# Reshaping a Minibinder Against a Luciferase Family Protein

The target is a luciferase family protein from the salt-loving archaeon Natrinema soli, possibly one domain of a longer chain. The binder is an 85-residue minibinder, largely helical. In this document, structures and binding effects alike are calculated, not measured.

Target sequence: MQSERHGEKRYYETMTTEDHQHETYLEQVTETVSSWPGIVTDEGRFSSTTFRVEDRDIGHIHSWGPVDIGYPQALRKQLIAEGETGEHHVVSDRATTFHVEAAADVEQAVTLFRLSYLYQVLVLQSHGGVDAELAAIDVSDELASMDVSEDIRAILEDIRSR

Starting binder sequence: KKKDDDDDEDGEAREWRLALFYMYLMEIMHSPDFENYSKFQQRNVRDAIDDIEEYRKEKNYTKEERKEYFFMFKDQYERVIKRLQ

A model of the two together, with the target as the first chain:
Amino acid sequence: MQSERHGEKRYYETMTTEDHQHETYLEQVTETVSSWPGIVTDEGRFSSTTFRVEDRDIGHIHSWGPVDIGYPQALRKQLIAEGETGEHHVVSDRATTFHVEAAADVEQAVTLFRLSYLYQVLVLQSHGGVDAELAAIDVSDELASMDVSEDIRAILEDIRSR
Amino acid sequence: KKKDDDDDEDGEAREWRLALFYMYLMEIMHSPDFENYSKFQQRNVRDAIDDIEEYRKEKNYTKEERKEYFFMFKDQYERVIKRLQ
């Protein structure tokens, strides 16, 4: 399910201020991630919105706030060690969970999805046959402009140079 | 003994707890007060119910998968209930 900008949302008189803010946060994350080149947004299982680029999963966000993203092990370990995201409720060497609860969490969730997206773009670029739009993405330049640690950049640069 | 297969005993307990989450969410949804909750709160309750029902349709989950989904439903339930307060 996708939401457009809500010119009519004010007709929902029963929403509290906190509820409106949470719905807005989820919409901001979804709208931003959906706007990226090559992203396909779908309804997923268990009240989730899923994102993928071609057939590669970027992650998903549930209607109650969790953002579940899989990363390669080195990236996952570093992000968790930095406190940027958390372990998934399931023991997995790729899974993370981050909870969108406040305004600052929107930017963080977008950053986490962006890392997953750029990783998947690197993989697609390495295999060839990628759409021109995706081939044109300069992942190194994108990482340099992101608010992520040098350790995170180094891990993705190492993956790129393989 | 079944210590090396404690998932059977813990799995039954987790499924019983999931049934209790479901029953309470259904009670909330059918209560006269439900219409007074915000649309976001009502959506969260309905989604939690629908998600448990979706889970129940699949019979081929492994023991590990059932454990994984239980913790997902528990987190959902706790947040939904907290937001009703």

The site on the target combines several kinds of surface. D19, H22 and E23 lie on helices and offer acidic and polar groups. F46 and W64 are aromatic residues in loops, with S47 and S63 beside them. R45, H62 and H99 sit on strands, while H89, V90, V91 and E101 complete the site from loops. The binder meets this surface with its second and third helices and the loops next to them. Each mutant below is compared with the best design so far.

## Helices 2 and 3 over F46 and W64

The first mutant combines Y55F and Q76F. On helix 2, Y55 lies against the target's F46; on helix 3, Q76 rests on the target's W64. The pair is predicted to be severely damaging, so the starting design stays in place. The model finds no reliable placement for this mutant, and its contacts cannot be read. Both replacements remove polar groups, which may matter, but the pair cannot be split.

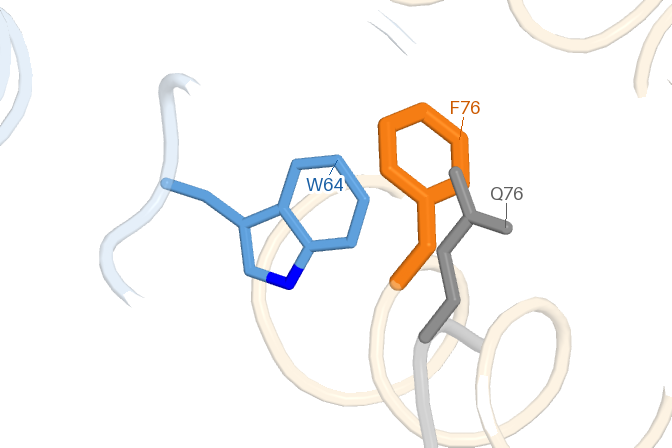
Close-up of Q76F, with the old side chain in gray, the new one in orange and the target's W64 in blue. Throughout, dashed lines are the polar contacts of just the one model drawn; a bond that most other predictions lack is treated as absent in the text.

Next comes N44Q on helix 2, where N44 makes only slight contact with the target's S63. This replacement is predicted to be advantageous, and it is carried forward. Q44 hydrogen-bonds to the backbone of S63 and lies against W64, although the binder's Y61 loses its hydrogen bond to the target's R45. The likely reason is length: glutamine keeps the amide of asparagine but reaches further.

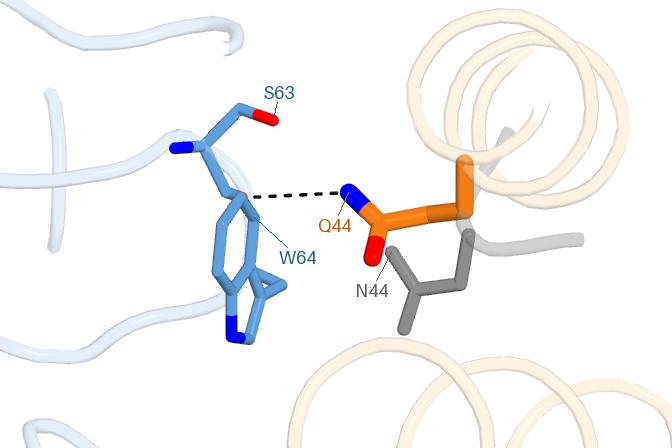
Close-up of N44Q beside the target's S63 and W64.

Q76K and R79K then change helix 3 together. Q76 rests on W64, while R79 contacts and hydrogen-bonds to the target's H99 and forms a salt bridge with its E101. The calculation strongly disfavors the mutant, and neither replacement is kept. No trustworthy pose emerges, so the contacts offer no explanation. Since R79K preserves the positive charge, charge alone is probably not enough here, though Q76K may share the blame.

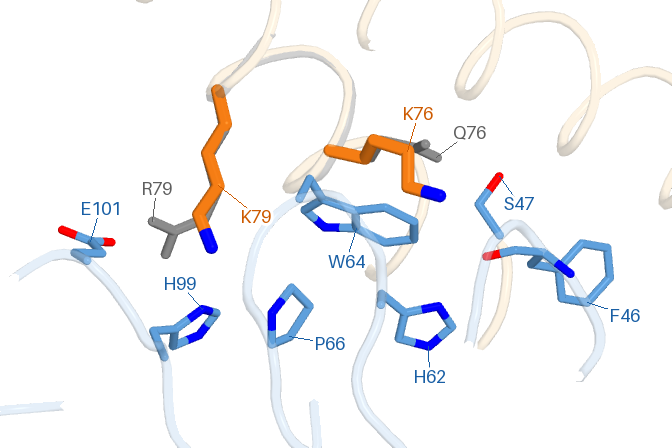
Q76K and R79K laid onto the earlier design's pose, with the target's F46, S47, H62, W64, P66, H99 and E101 drawn.

## Charge on the rim and the reach of helix 2

D5K and D50K each exchange an acidic side chain for a basic one, on helix 1 and helix 2 respectively. Neither aspartate has a steady contact with the target. Together they are expected to help, and both join the best design so far. K5 still has no steady contact, and K50 only grazes the target's S47. Contacts therefore explain little; a general attraction between added positive charge and a target rich in acidic residues is a plausible inference.

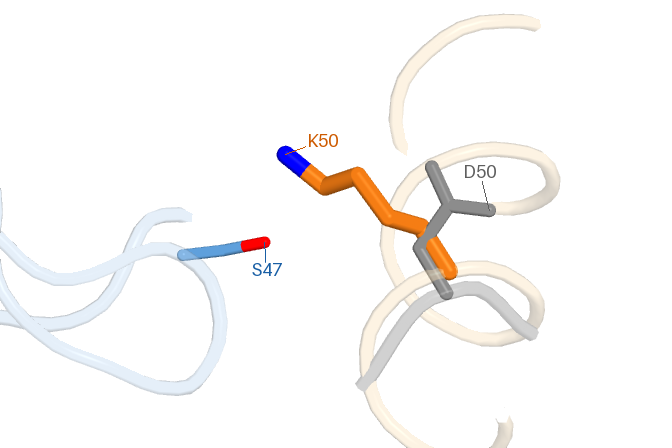
Close-up of D50K near the target's S47.

A triple mutant follows: Y61W, F71Q and R79T. Y61, in a loop, has slight contact with the target's R45 and F46; F71 lies against its H89; R79 holds H99 and E101. Binding is predicted to weaken greatly, and the best design so far is unchanged. Again the model settles on no dependable pose. Losing the charge of R79 and the hydrophobic character of F71 could both contribute, but three replacements made at once cannot be ranked.

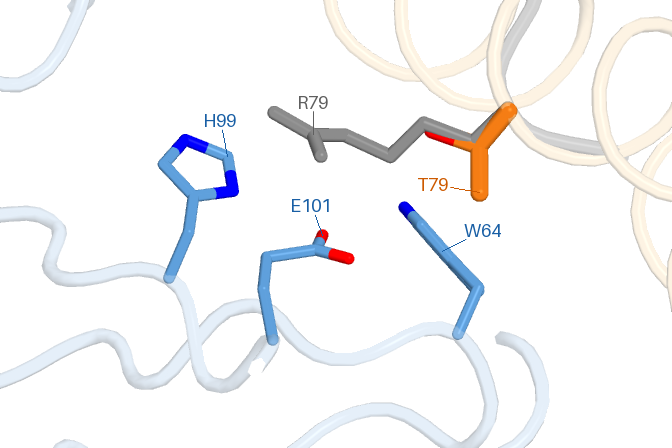
R79T laid onto the earlier design's pose, with the target's W64, H99 and E101 drawn.

Q44T returns to helix 2 on its own. Q44 hydrogen-bonds to the backbone of S63 and rests on W64. This replacement is predicted to be highly damaging, and Q44 remains. T44 has no steady contact with the target, so both interactions disappear. Threonine is probably too short to span the gap that glutamine bridges.

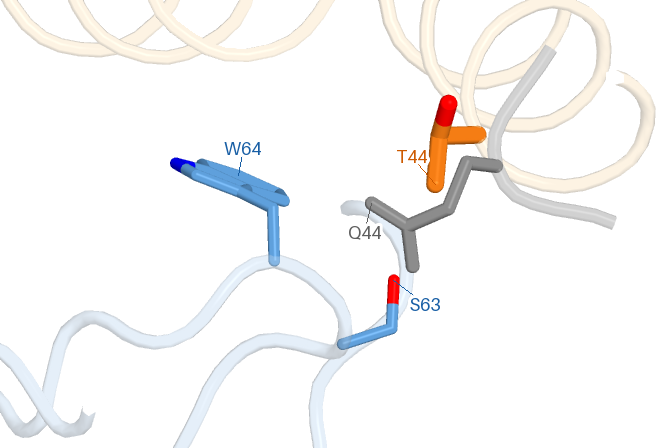
Close-up of Q44T beside the target's S63 and W64.

## Helix 3 from W64 to V90

D75S is also a single replacement. D75 hydrogen-bonds to the target's W64. The calculation disfavors the change, and D75 is retained. S75 makes no steady contact, and the neighboring F71 loses its contact with H89. Serine is polar but smaller and uncharged, which may be why it cannot replace aspartate here.

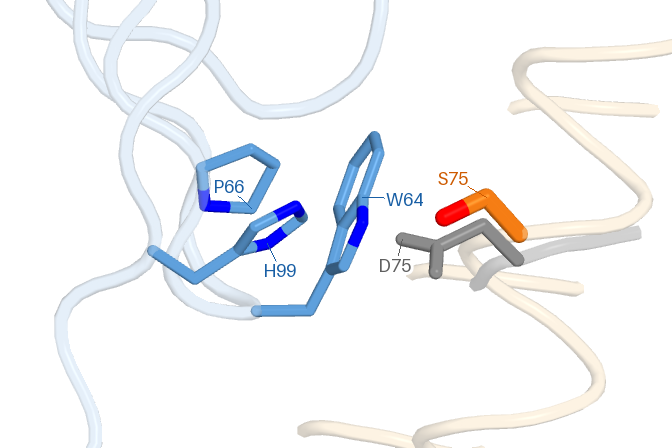
Close-up of D75S near the target's W64, P66 and H99.

E68N and R83Q are tried together. E68 lies against the target's H88 and V90; R83 contacts and hydrogen-bonds to H22, and also hydrogen-bonds to the backbone of W64. The mutant is expected to hurt binding badly, so both original residues stay. N68 keeps V90 but loses H88, while Q83 has only slight contact with the target's M15 and D19. The loss of arginine's length and charge is a reasonable suspect, but E68N is not cleared.

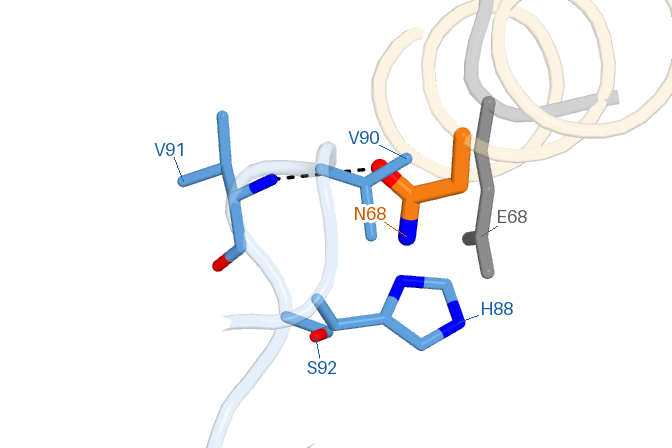
Close-up of E68N near the target's H88, V90, V91 and S92.

## Helix 2 between D19 and F46

Q41K, D51N and K57A all fall on helix 2. Q41 makes slight contact with the target's D19. D51 lies against F46 and S47, with hydrogen bonds to S47's side chain and backbone. K57 has no steady contact. The trio is predicted to strengthen binding, and all three are carried forward. K41 now lies against D19, and N51 keeps its hydrogen bonds to S47 while adding one to the backbone of F46. Lysine beside an acidic residue is favorable chemistry, but the gain belongs to the group.

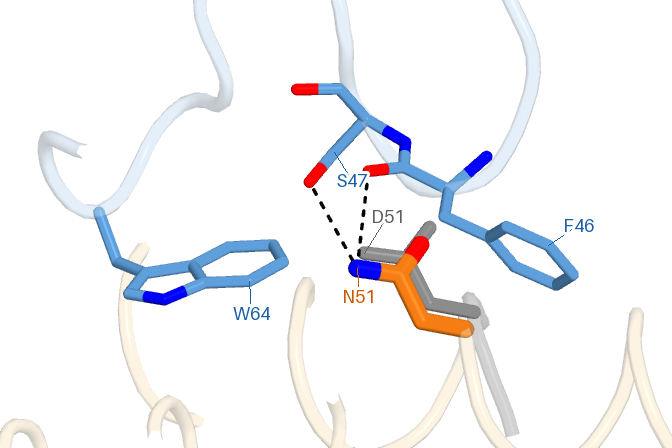
Close-up of D51N beside the target's F46, S47 and W64.

F40Y and Y55V come next, with F40 resting on D19 and H22 and Y55 on F46. The pair is disfavored by the calculation and is not kept. Y40 gains a hydrogen bond to H22 and contact with E23, and V55 still meets F46. Elsewhere, however, Q44 loses W64, and E54 loses both its contact with R45 and its hydrogen bond to the backbone of F46. Valine's smaller, non-aromatic side chain may support this region less well, though the pair leaves that unproven.

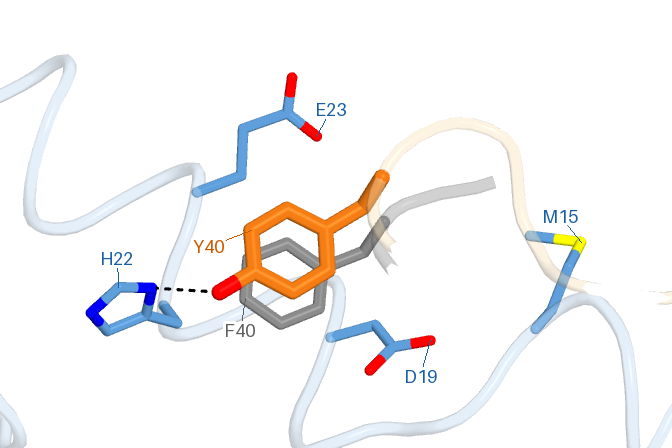
Close-up of F40Y near the target's M15, D19, H22 and E23.

K39R and F73Y pair a change on helix 2 with one on helix 3. K39 only grazes the target's E13, whereas F73 lies against F46. The mutant is predicted to be seriously damaging, and the best design so far stands. With no confident placement, there are no contacts to interpret. K39R preserves charge, so the polar hydroxyl that F73Y brings to a hydrophobic contact is the likelier problem, but only tentatively.

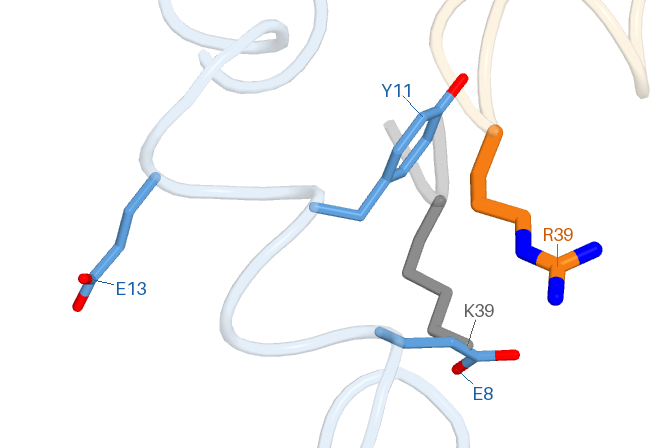
Close-up of K39R near the target's E8, Y11 and E13.

## The hydrophobic residues of helix 3

E35F and M72V are combined next. E35, in a loop, has no steady contact; M72 lies against both F46 and W64. Binding is predicted to weaken, and neither replacement is adopted. V72 keeps W64 but loses F46. F40 gains E23 and D75 gains a hydrogen bond to H99, yet Q44 loses its hydrogen bond to S63, D47 its contact with S47, and R83 its salt bridge with E101. Valine's shorter reach fits the loss of F46, while the part played by E35F is unknown.

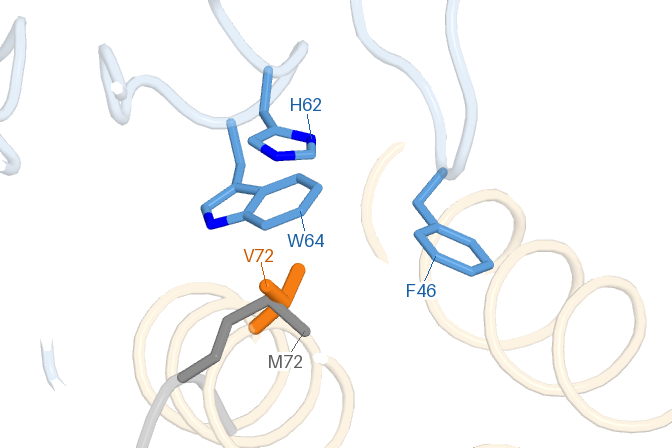
Close-up of M72V near the target's F46, H62 and W64.

I28V and F71L follow. I28, on helix 1, has no steady contact with the target, while F71 rests on H89. The mutant is predicted to be advantageous, and both replacements enter the best design so far. L71 still covers H89, F40 reaches E23 and M72 reaches H89, at the cost of R83's salt bridge with E101. Leucine is smaller than phenylalanine but still hydrophobic, which may suit this spot; I28V could also contribute.

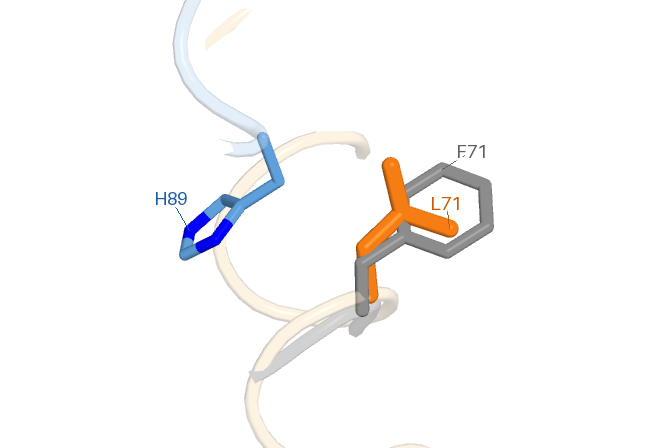
Close-up of F71L beside the target's H89.

## Return to F46 and W64

N51H and Y55L change two neighbors on helix 2. N51 lies against F46 and hydrogen-bonds to its backbone and to S47; Y55 rests on F46. The calculation strongly disfavors the pair, and N51 and Y55 remain. No reliable pose is found. The change in shape at N51 and the loss of an aromatic ring at Y55 are both possible causes.

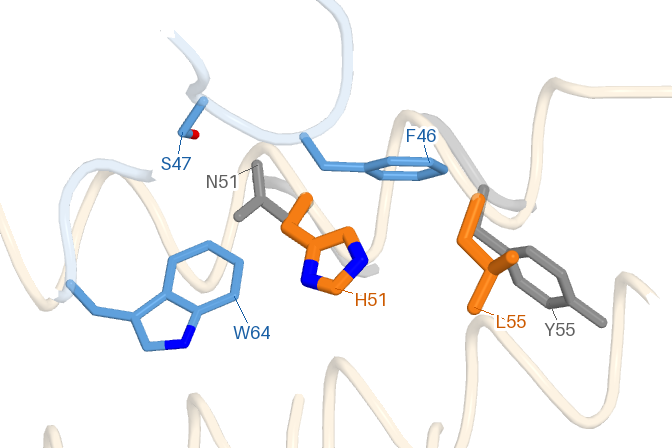
Close-up of N51H and Y55L near the target's F46, S47 and W64.

Q76H is tested alone, at the position where Q76 rests on W64. It is predicted to be very damaging, and Q76 is kept. H76 still lies against W64, and K50 even gains a hydrogen bond to S47, while E68 loses the hydrogen bond from its own backbone to H89. These modest shifts do not explain so large an effect.

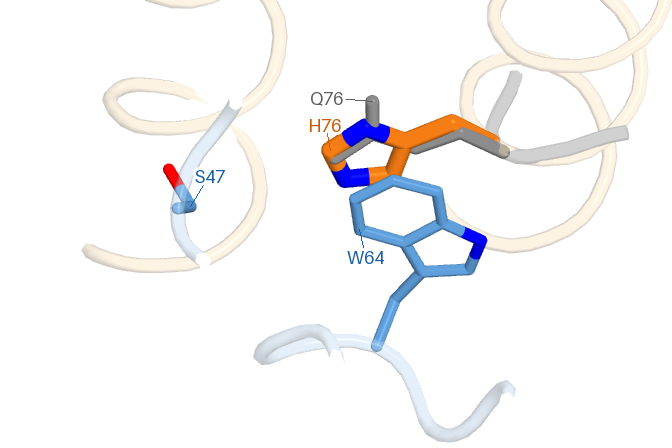
Close-up of Q76H near the target's S47 and W64.

The best design overall is therefore the mutant that added I28V and F71L. It is predicted to bind far better than the starting design.

Final binder sequence: KKKDKDDDEDGEAREWRLALFYMYLMEVMHSPDFENYSKFKQRQVRDAIKNIEEYRAEKNYTKEERKEYFLMFKDQYERVIKRLQ

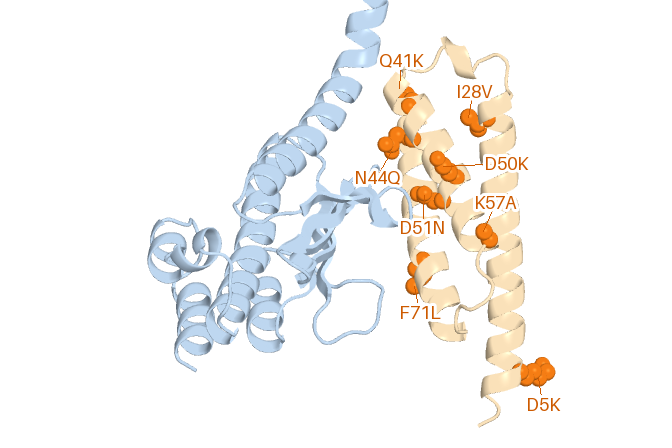
The whole final complex, with the target in pale blue, the binder in pale orange and the side chains that differ from the start as orange spheres.

## What this target wants from a binder

The predictions favor a binder whose helices 2 and 3 grip F46 and W64 while polar and charged side chains secure the edges. The clearest lessons come from single replacements. Position 44 favors a long amide: glutamine improves on asparagine, and threonine fails. Position 75 favors aspartate over serine. Position 76 favors glutamine over histidine; phenylalanine and lysine also fail there, but only in combinations.

Other lessons are less certain. Position 71 appears to favor a hydrophobic side chain, with leucine doing well alongside I28V. Arginine looks valuable at 79 and 83, facing H99, E101 and the backbone of W64, since every mutant that replaces either one does poorly. Keeping Y55, M72 and F73 against F46 also seems prudent. Lysines at 41 and 50 suit an acidic target, although each arrives with other changes.

The predictions advise against shortening side chains that reach W64 or S63, and against trading away the arginines of helix 3. They also warn that a preserved contact does not guarantee preserved binding, as Q76H shows.